The target is ESX secretion-associated protein EspG, from Mycobacterium.

Target sequence: MRVNTVSLQRLGRIEVRDLRVISEYLGRDFLPFPLIPTVPHRFADLGAYRDYARTVPDRLKHGDLAVFGKWFATYAEADIRVECRVQYFPADTASTRLLAHRTGELGFLAEQQADDVVDMFTLSAYDLGPAIAGTVELTNPGTRPAIVIPEYVPQALRGRVTTDSDPTWGVGAPASVSKDAVIAYGTVQSHCRPARTWGLDQDKDAVVWVRLRDDGDYIYAPNYRSATPMSRRDLSGRIDELIAADVASLRLSRGN

Starting nanobody: QVQLQESGGGLVQAGGSLRLSCAASGIFLYDFATAWYRQTPGKQRERIAIISRNGKPKYVDSVKGRFTISRDDAKNTMYLQMNSLIPEDTAVYYCNLPEGPNDGGGLFWGRGTQVTVSS

Backbone model:
């Protein structure tokens, strides 16, 4: 269920393919993470695509894509970027892919749809976390006090997690759960520096959560050892903590 | 329709070599990182090699130094060169377009190609 209490104003809709072309035109050889093509392209070959791509900068300058010029300019100089991706299993359901950013007082949200069209919105620069948490589809908090998935450690975070089961996280041992019960896997990261590549930053903390079949949503502790039931409020609070850490880092680098 | 098609598998003697290919249609590899996975019966798929969009390969320890992943975006094809093969390399090999560093794989999988290494 999506529950969004943040005021979003529609900026427009843009195809992921056009975003890719504009990104290259502006000097980036990757899409803004987590945006990516997920459906078949319409081109006969790479040459046909390149011919099409030559037409897109004019549409940005003088045509139907001009409305997105500020989005690209503010993204390149963003103070804060927040990246959210939810993968579903089995992988026949379209991923959820959200990107929010702010530059000064300008806030933006990009939501990729299943047909590779990105809906873009403006919002308060102070609502990035609530907007992400309100847009993500959640079910209910999980029914178990804590879980461990022994064969399932988020790969992006394997270098940051011990393999030991540590009972310091709560009363009693957590329930062991097979990874085959995982039907959704979500990640959120915040950044206060320009993106350098497509994907999660292995050197930064992430909010990680899972959904279990016939159960509910669980959020991993910051040490990634176990997960506990997650409400939408829990998700929003954890995202806001990531953003706050980056805001603090940004203030130190600028206001020294 | 997005398709990934592996080829180049087969039966090979220990110490031998094989080159696997994965041809993509419906997508441009140009947009993705690319990876090879393998699976033995009764076990989970294991990502053994990944190459990023900027061409930086990474390998699991069991294949490092013996296997080489590469890609040719103009031909929309990715490759796995397998040298010094051992019986433990016997598996079905899959190509995949992963959506980041996690080993769960991305949306698009090939059908797989069997590699069998005889002693």
């Amino acid at each position: 269920m999506r529950v969004n209490t943040v005021s979003l104003q529609r900026l427009g809709r843009i195809e992921v393919r056009d975003l890719r072309v504009i990104s290259e035109y502006l000097g980036r050889d990757f899409l803004p993470f987590p945006l990516i093509p997920t459906v078949p392209h319409r081109f006969a070959d790479l040459g046909a695509y390149r011919d099409y791509a030559r037409t897109v900068p004019d549409r940005l300058k003088h045509g139907d894509l001009a409305v997105f010029g500020k989005w690209f300019a503010t993204y390149a100089e963003a103070d804060i970027r927040v990246e959210c991706r939810v993968q579903y299993f089995p992988a026949d359901t379209a991923s959820t892919r959200l990107l929010a950013h702010r530059t000064g007082e300008l806030g933006f949200l990009a939501e990729q749809q299943a047909d590779d069209v990105v809906d873009m919105f403006t919002l308060s620069a102070y609502d990035l976390g609530p907007a992400i948490a309100g847009t993500v589809e959640l079910t209910n908090p999980g029914t178990r006090p804590a879980i461990v998935i022994p064969e399932y450690v988020p790969q992006a975070l394997r270098g940051r997690v011990t393999t030991d089961s540590d009972p310091t996280w709560g009363v009693g041992a957590p329930a062991s759960v097979s990874k085959d019960a995982v039907i959704a896997y979500g990640t959120v990261q915040s950044h206060c520096r320009p993106a350098r590549t497509w994907g999660l930053d292995q050197d930064k903390d992430a909010v990680v959560w899972v959904r279990l079949r016939d159960d509910g949503d669980y959020i991993y502790a910051p040490n990634y050892r176990s997960a506990t039931p997650m409400s939408r409020r829990d998700l929003s609070g954890r995202i806001d903590e990531l953003i706050a850490a980056d805001v603090a880092s940004l203030r130190l680098s600028r206001g020294n | 329709q997005v398709q990934l098609q592996e080829s180049g598998g087969g039966l090979v003697q220990a110490g031998g070599s094989l080159r696997l290919s994965c041809a993509a249609s419906g997508i441009f590899l140009y947009d993705f990182a690319t990876a090879w996975y393998r699976q033995t019966p009764g076990k989970q798929r294991e990502r053994i090699a990944i190459i990023s969009r900027n061409g930086k390969p990474k390998y699991v320890d069991s294949v490092k130094g013996r296997f080489t992943i590469s890609r040719d975006d103009a031909k929309n094809t990715m490759y796995l060169q397998m040298n010094s093969l051992i019986p433990e390399d016997t598996a079905v090999y899959y190509c995949n377009l992963p959506e980041g560093p996690n080993d769960g794989g991305g949306l698009f999988w090939g059908r797989g190609t069997q590699v069998t290494v005889s002693s």

Every structure and outcome here is a model's prediction, and none comes from an experiment.

Round 1 tests F32L+E99I (numbered sequentially along each chain), and this mutant should bind EspG far less avidly than the starting nanobody, which remains the reference. The binder's Phe32, in CDR1, rests on target Ile36. Its Glu99, in CDR3, forms salt bridges with target Arg85 and Arg97 and lies against Trp198. Isoleucine cannot pair with either arginine, so the lost charge is a plausible cause. However, the mutant cannot be placed reliably on the target, and Leu32 may share the blame.

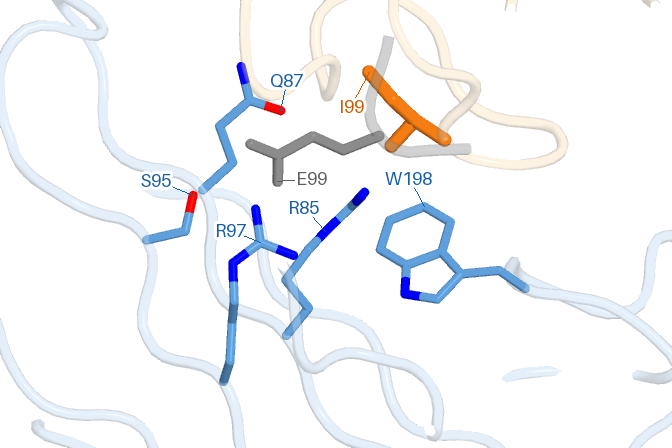
E99I beside target Arg85, Arg97 and Trp198, with the old side chain in gray, the new one in orange and target residues in blue. Dashes in these pictures mark polar contacts in a single prediction; the text follows the consensus of the predictions, so the two can differ.

Were the binder to take on I27F+D31S in round 2, the predicted result would be a large loss of binding. In CDR1, Ile27 only grazes target His41, whereas Phe27 settles against Pro37 in a shifted pose. The binder's Asp31 pairs with target Arg17 and Arg20; serine still hydrogen-bonds to Arg20 but offers no countercharge. New contacts from binder Val2 and Phe32 evidently do not compensate. Either the missing charge or the bulkier ring could be responsible, and both mutations are dropped.

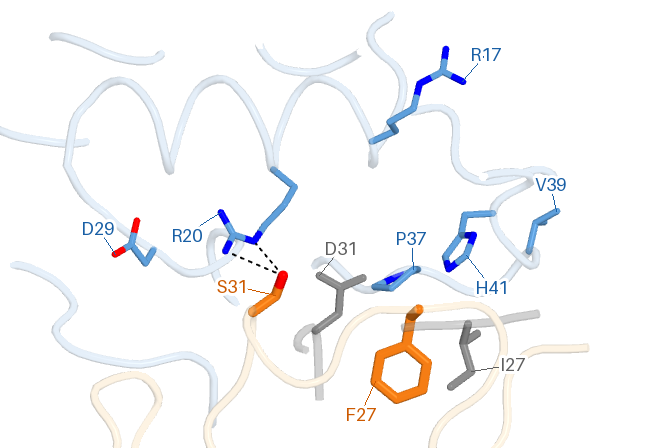
I27F+D31S with target Arg17, Arg20, Pro37 and His41.

In round 3, the modeled complex suggests that G100H loosens binding relative to the reference. Gly100 in CDR3 hardly reaches target Trp198, while histidine lies against both Trp198 and Gly199, and binder Glu99 picks up target Ile36. These added contacts don't explain the loss, and the glycine stays.

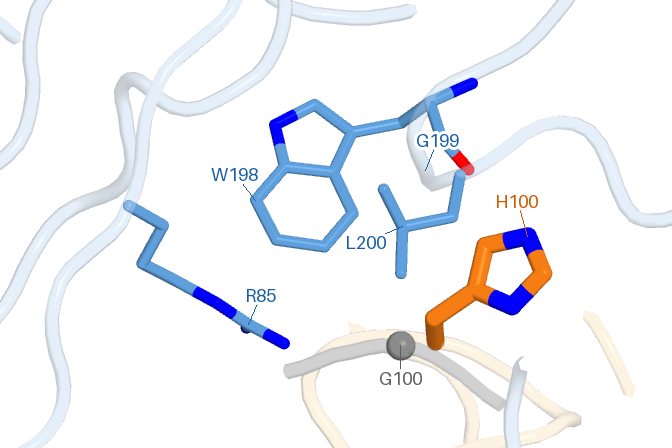
G100H with target Arg85, Trp198 and Gly199.

The E99K+N102M mutant of round 4 should bind far less avidly than the reference. Lysine puts a positive charge where binder Glu99 faced target Arg85 and Arg97, and methionine replaces the polar CDR3 residue that leaned on target Gln155. Charge repulsion is a reasonable inference, but there is no dependable pose to inspect and the two effects cannot be separated. Neither mutation is kept.

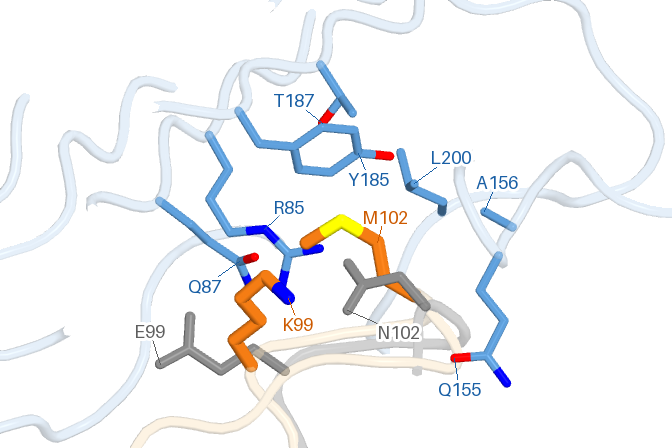
E99K+N102M laid onto the earlier design's pose, with target Arg85, Gln87 and Gln155.

With Y30M in round 5, the expected result would be a loss of binding. The binder's Tyr30, in CDR1, sits against target Arg20 and Glu24 and hydrogen-bonds to the latter. Methionine turns instead to Leu46 and Tyr49 on a target helix, and the pose moves. Binder Asp31 gains hydrogen bonds but gives up its salt bridges to target Arg17 and Arg20, along with its contact to Pro37. The flexible chain finds hydrophobic partners, yet apparently cannot stand in for the ring, so the reference is unchanged.

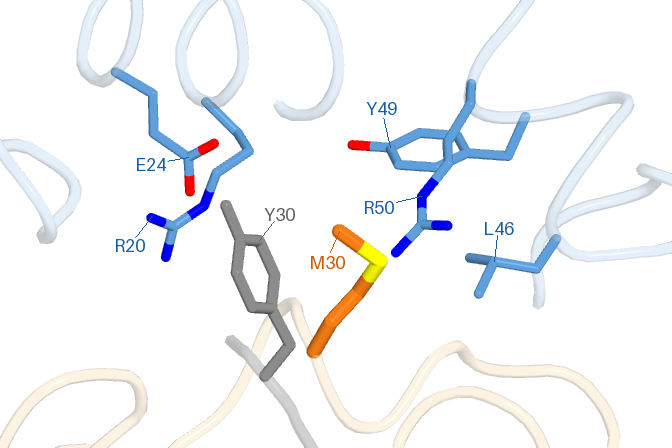
Y30M among target Arg20, Glu24, Leu46 and Tyr49.

For round 6, the model suggests that Y30I weakens binding. The short, branched isoleucine only brushes target Arg20, Leu46 and Arg50, and binder Asp31 again loses target Pro37. Taken with methionine, this suggests that hydrophobicity alone is insufficient here and that a broad, flat side chain matters. Tyrosine stays.

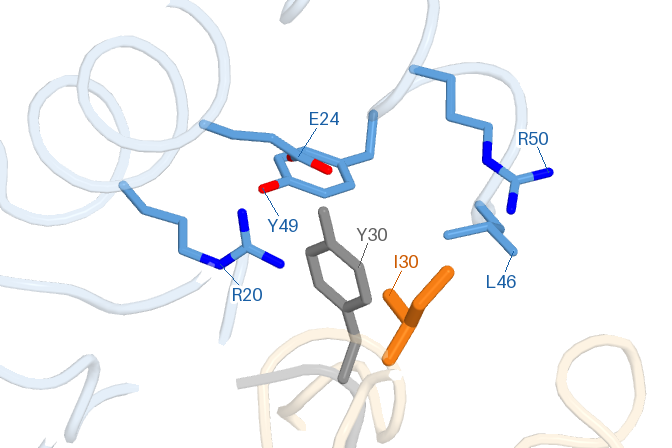
Y30I with target Arg20, Leu46 and Arg50.

Round 7's P98A+G104E mutant should bind more avidly than the reference. Neither proline nor alanine at binder position 98 holds a steady contact with EspG. Gly104 skims target Gln155, and Glu104 has no consistent partner in this model. The visible gain is indirect, with binder Glu99 now resting on target Ile36. Replacing a proline and a glycine could change how CDR3 bends, but the contacts don't establish that or say which mutation helps. The double mutant becomes the reference.

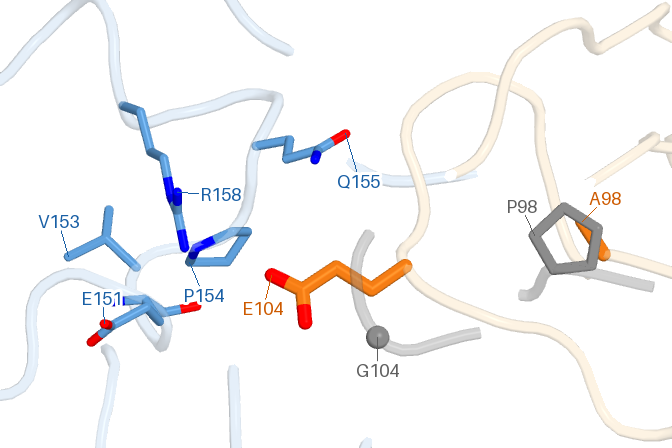
P98A+G104E with target Pro154, Gln155 and Arg158.

Were the binder to add G105K in round 8, predicted binding would be about the same. Gly105 in CDR3 has no stable partner, whereas lysine hydrogen-bonds to the backbone of target Tyr88 and lies along Phe89. Elsewhere, binder Ile27 gains a backbone hydrogen bond to target His41, while binder Asp31 loses its salt bridge to target Arg17. Gains and losses may cancel, and the mutation is not adopted.

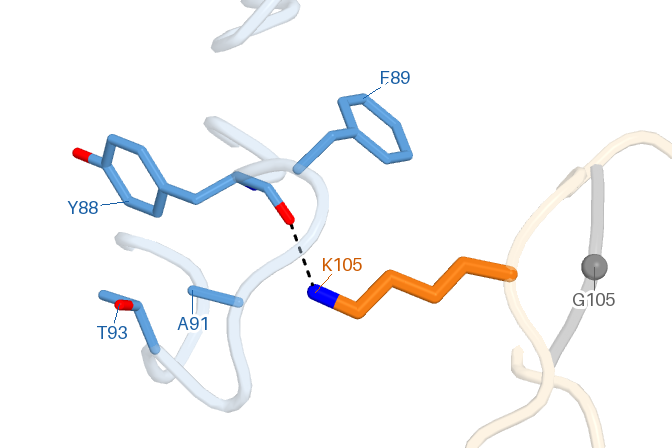
G105K beside target Tyr88, Phe89 and Ala91.

Modeling in round 9 suggests that E99I+E104D greatly loosens binding. The mutant yields no trustworthy pose. E104D merely shortens an acidic side chain that has no steady contact, while E99I removes the salt bridges to target Arg85 and Arg97. That makes binder position 99 the stronger suspect, though it is again not isolated. The reference stands.

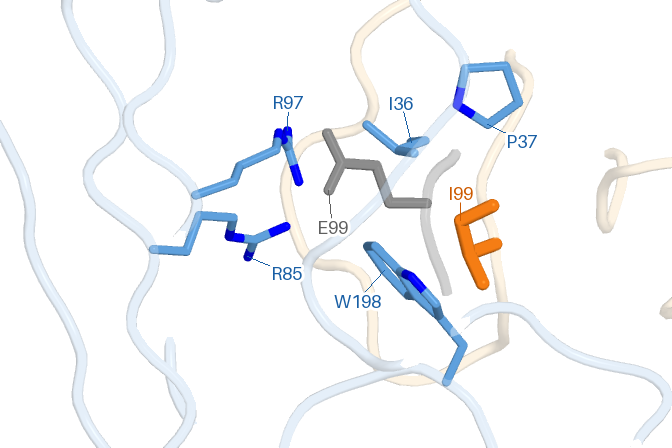
E99I with target Ile36, Arg85, Arg97 and Trp198.

The D31I+N102S mutant in round 10 should bind about as well as the reference. Binder Ile31 trades the aspartate's salt bridges for packing against target Arg20 and Tyr49, plus a backbone hydrogen bond to Arg20. Binder position 102 moves from target Gln202 to Trp198, where serine hydrogen-bonds to the backbone. The pose shifts, and binder Glu99 loses its bridge to target Arg85. The pair is not kept, but it suggests that the charge at position 31 is dispensable when other contacts replace it.

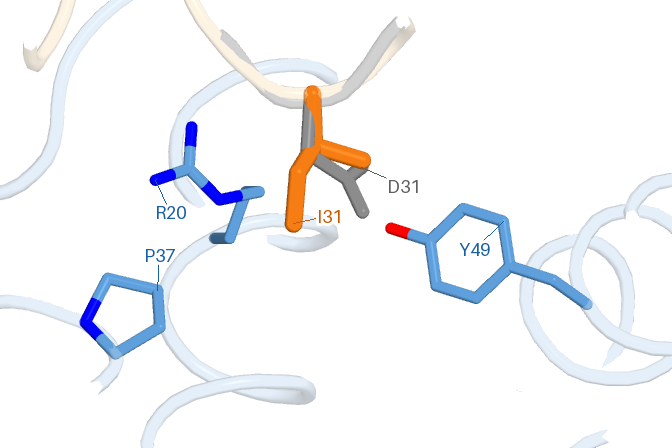
D31I with target Arg20, Pro37 and Tyr49, the old binder laid onto the new pose.

If the binder took on Y30F in round 11, the predicted result would be an improvement in binding. In the current reference, binder Tyr30 lies against target Arg20 and Tyr49 and hydrogen-bonds to Tyr49. Phenylalanine loses that bond, keeps both packing partners and adds target Leu46. This fits the methionine and isoleucine results: the site seems to favor an aromatic ring, and its largely nonpolar lining may suit one without a hydroxyl. Y30F joins the reference.

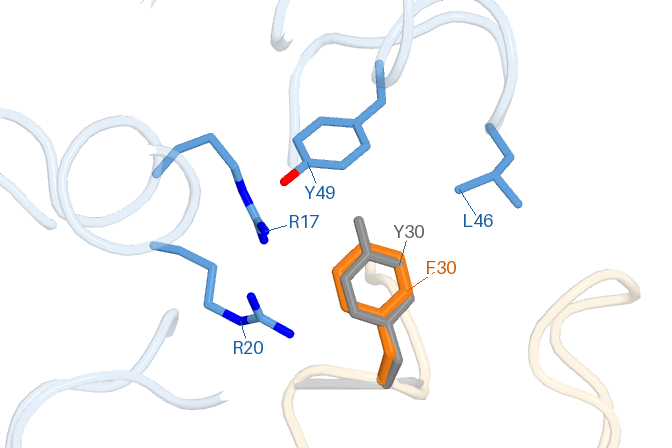
Y30F among target Arg20, Leu46 and Tyr49.

In round 12, the modeled complex suggests that G100H+G105K tightens binding. Where the two glycines offered little, His100 rests on target Trp198, and Lys105 hydrogen-bonds to the backbone of target Tyr88 while lying across Phe89 and Ala91. CDR1 adjusts too, as Ile27 gains a backbone hydrogen bond to target His41, and Phe28 and Asp31 both release target Arg17.

On earlier references, G100H alone was unfavorable and G105K alone was neutral. The two may cooperate in shaping CDR3, or they may benefit from the mutations adopted since; these comparisons cannot tell which. Both are carried forward.

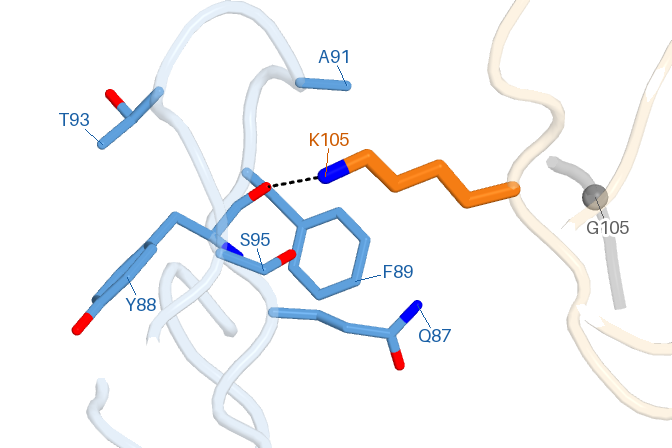
G105K with target Tyr88, Phe89, Ala91 and Thr93.

The G26L+N102Q mutant of round 13 should bind much as the reference does. Leu26 in CDR1 preserves the glycine's main-chain hydrogen bond with target His41 and adds a contact with Pro40. Binder Gln102, like the asparagine before it, scarcely reaches target Gln202. Meanwhile, binder Phe30 loses target Leu46, and binder Arg53 loses its salt bridge to target Asp29, perhaps offsetting the new packing. Neither mutation is retained.

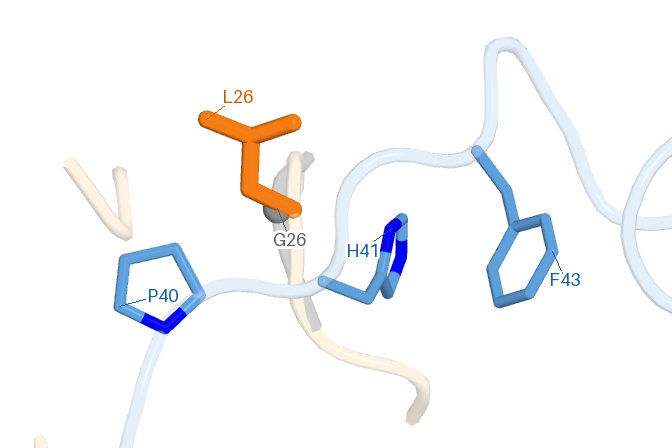
G26L beside target Pro40, His41 and Phe43.

Were the binder to take on F30Y+E99Y in round 14, a large loss of binding would be expected. The pose shifts, and the restored Tyr30 makes only glancing contact with target Arg20, Leu46 and Arg50. Binder Tyr99 fits against target Leu31, Ile36, Pro37 and Trp198 and hydrogen-bonds to the Leu31 backbone, but the salt bridges to Arg85 and Arg97 are gone. The new packing apparently cannot cover the combined cost of losing the charge and undoing Y30F, so the reference holds.

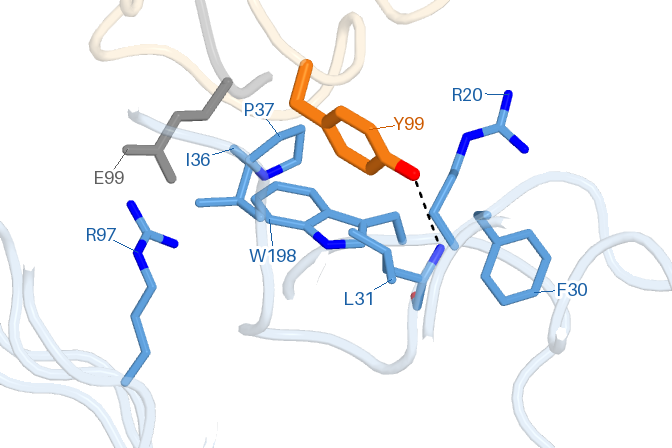
E99Y with target Leu31, Ile36, Pro37, Arg97 and Trp198.

The best design overall is the one from round 12, carrying Y30F+P98A+G100H+G104E+G105K, and it is predicted to bind far better than the starting nanobody.

Final sequence: QVQLQESGGGLVQAGGSLRLSCAASGIFLFDFATAWYRQTPGKQRERIAIISRNGKPKYVDSVKGRFTISRDDAKNTMYLQMNSLIPEDTAVYYCNLAEHPNDEKGLFWGRGTQVTVSS

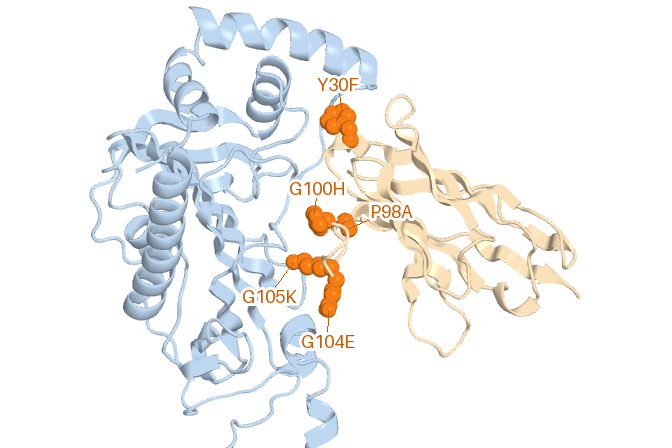
The whole final complex, with the target in pale blue, the binder in pale orange and the side chains that differ from the start as orange spheres.

Against EspG, the predictions favor an interface carried mainly by CDR1 and CDR3. In CDR1, that means aromatic rings at binder positions 28, 30 and 32. Phe28 and Phe30 share target Leu46 and Tyr49, while Phe32 covers target Ile36 and Pro37. Of these, only position 30 is tested alone, and there phenylalanine does best. Binder Asp31 pairs with target Arg20, although isoleucine is tolerated alongside N102S, and binder positions 26 and 27 hold target His41 through their backbone.

In CDR3, the predictions favor acidic side chains facing the target's basic ones. In the final model, binder Glu99 pairs with target Arg85 and Arg97, binder Asp103 with Arg85, and binder Glu104, which arrives together with Ala98, with target Lys179. They also favor binder His100 and Lys105 as a pair, reaching target Trp198 and the strand at Tyr88 and Phe89, respectively. They argue against methionine or isoleucine at binder position 30, against I27F+D31S, and above all against replacing Glu99: every variant without it is predicted to bind far worse, though each also carries a second mutation.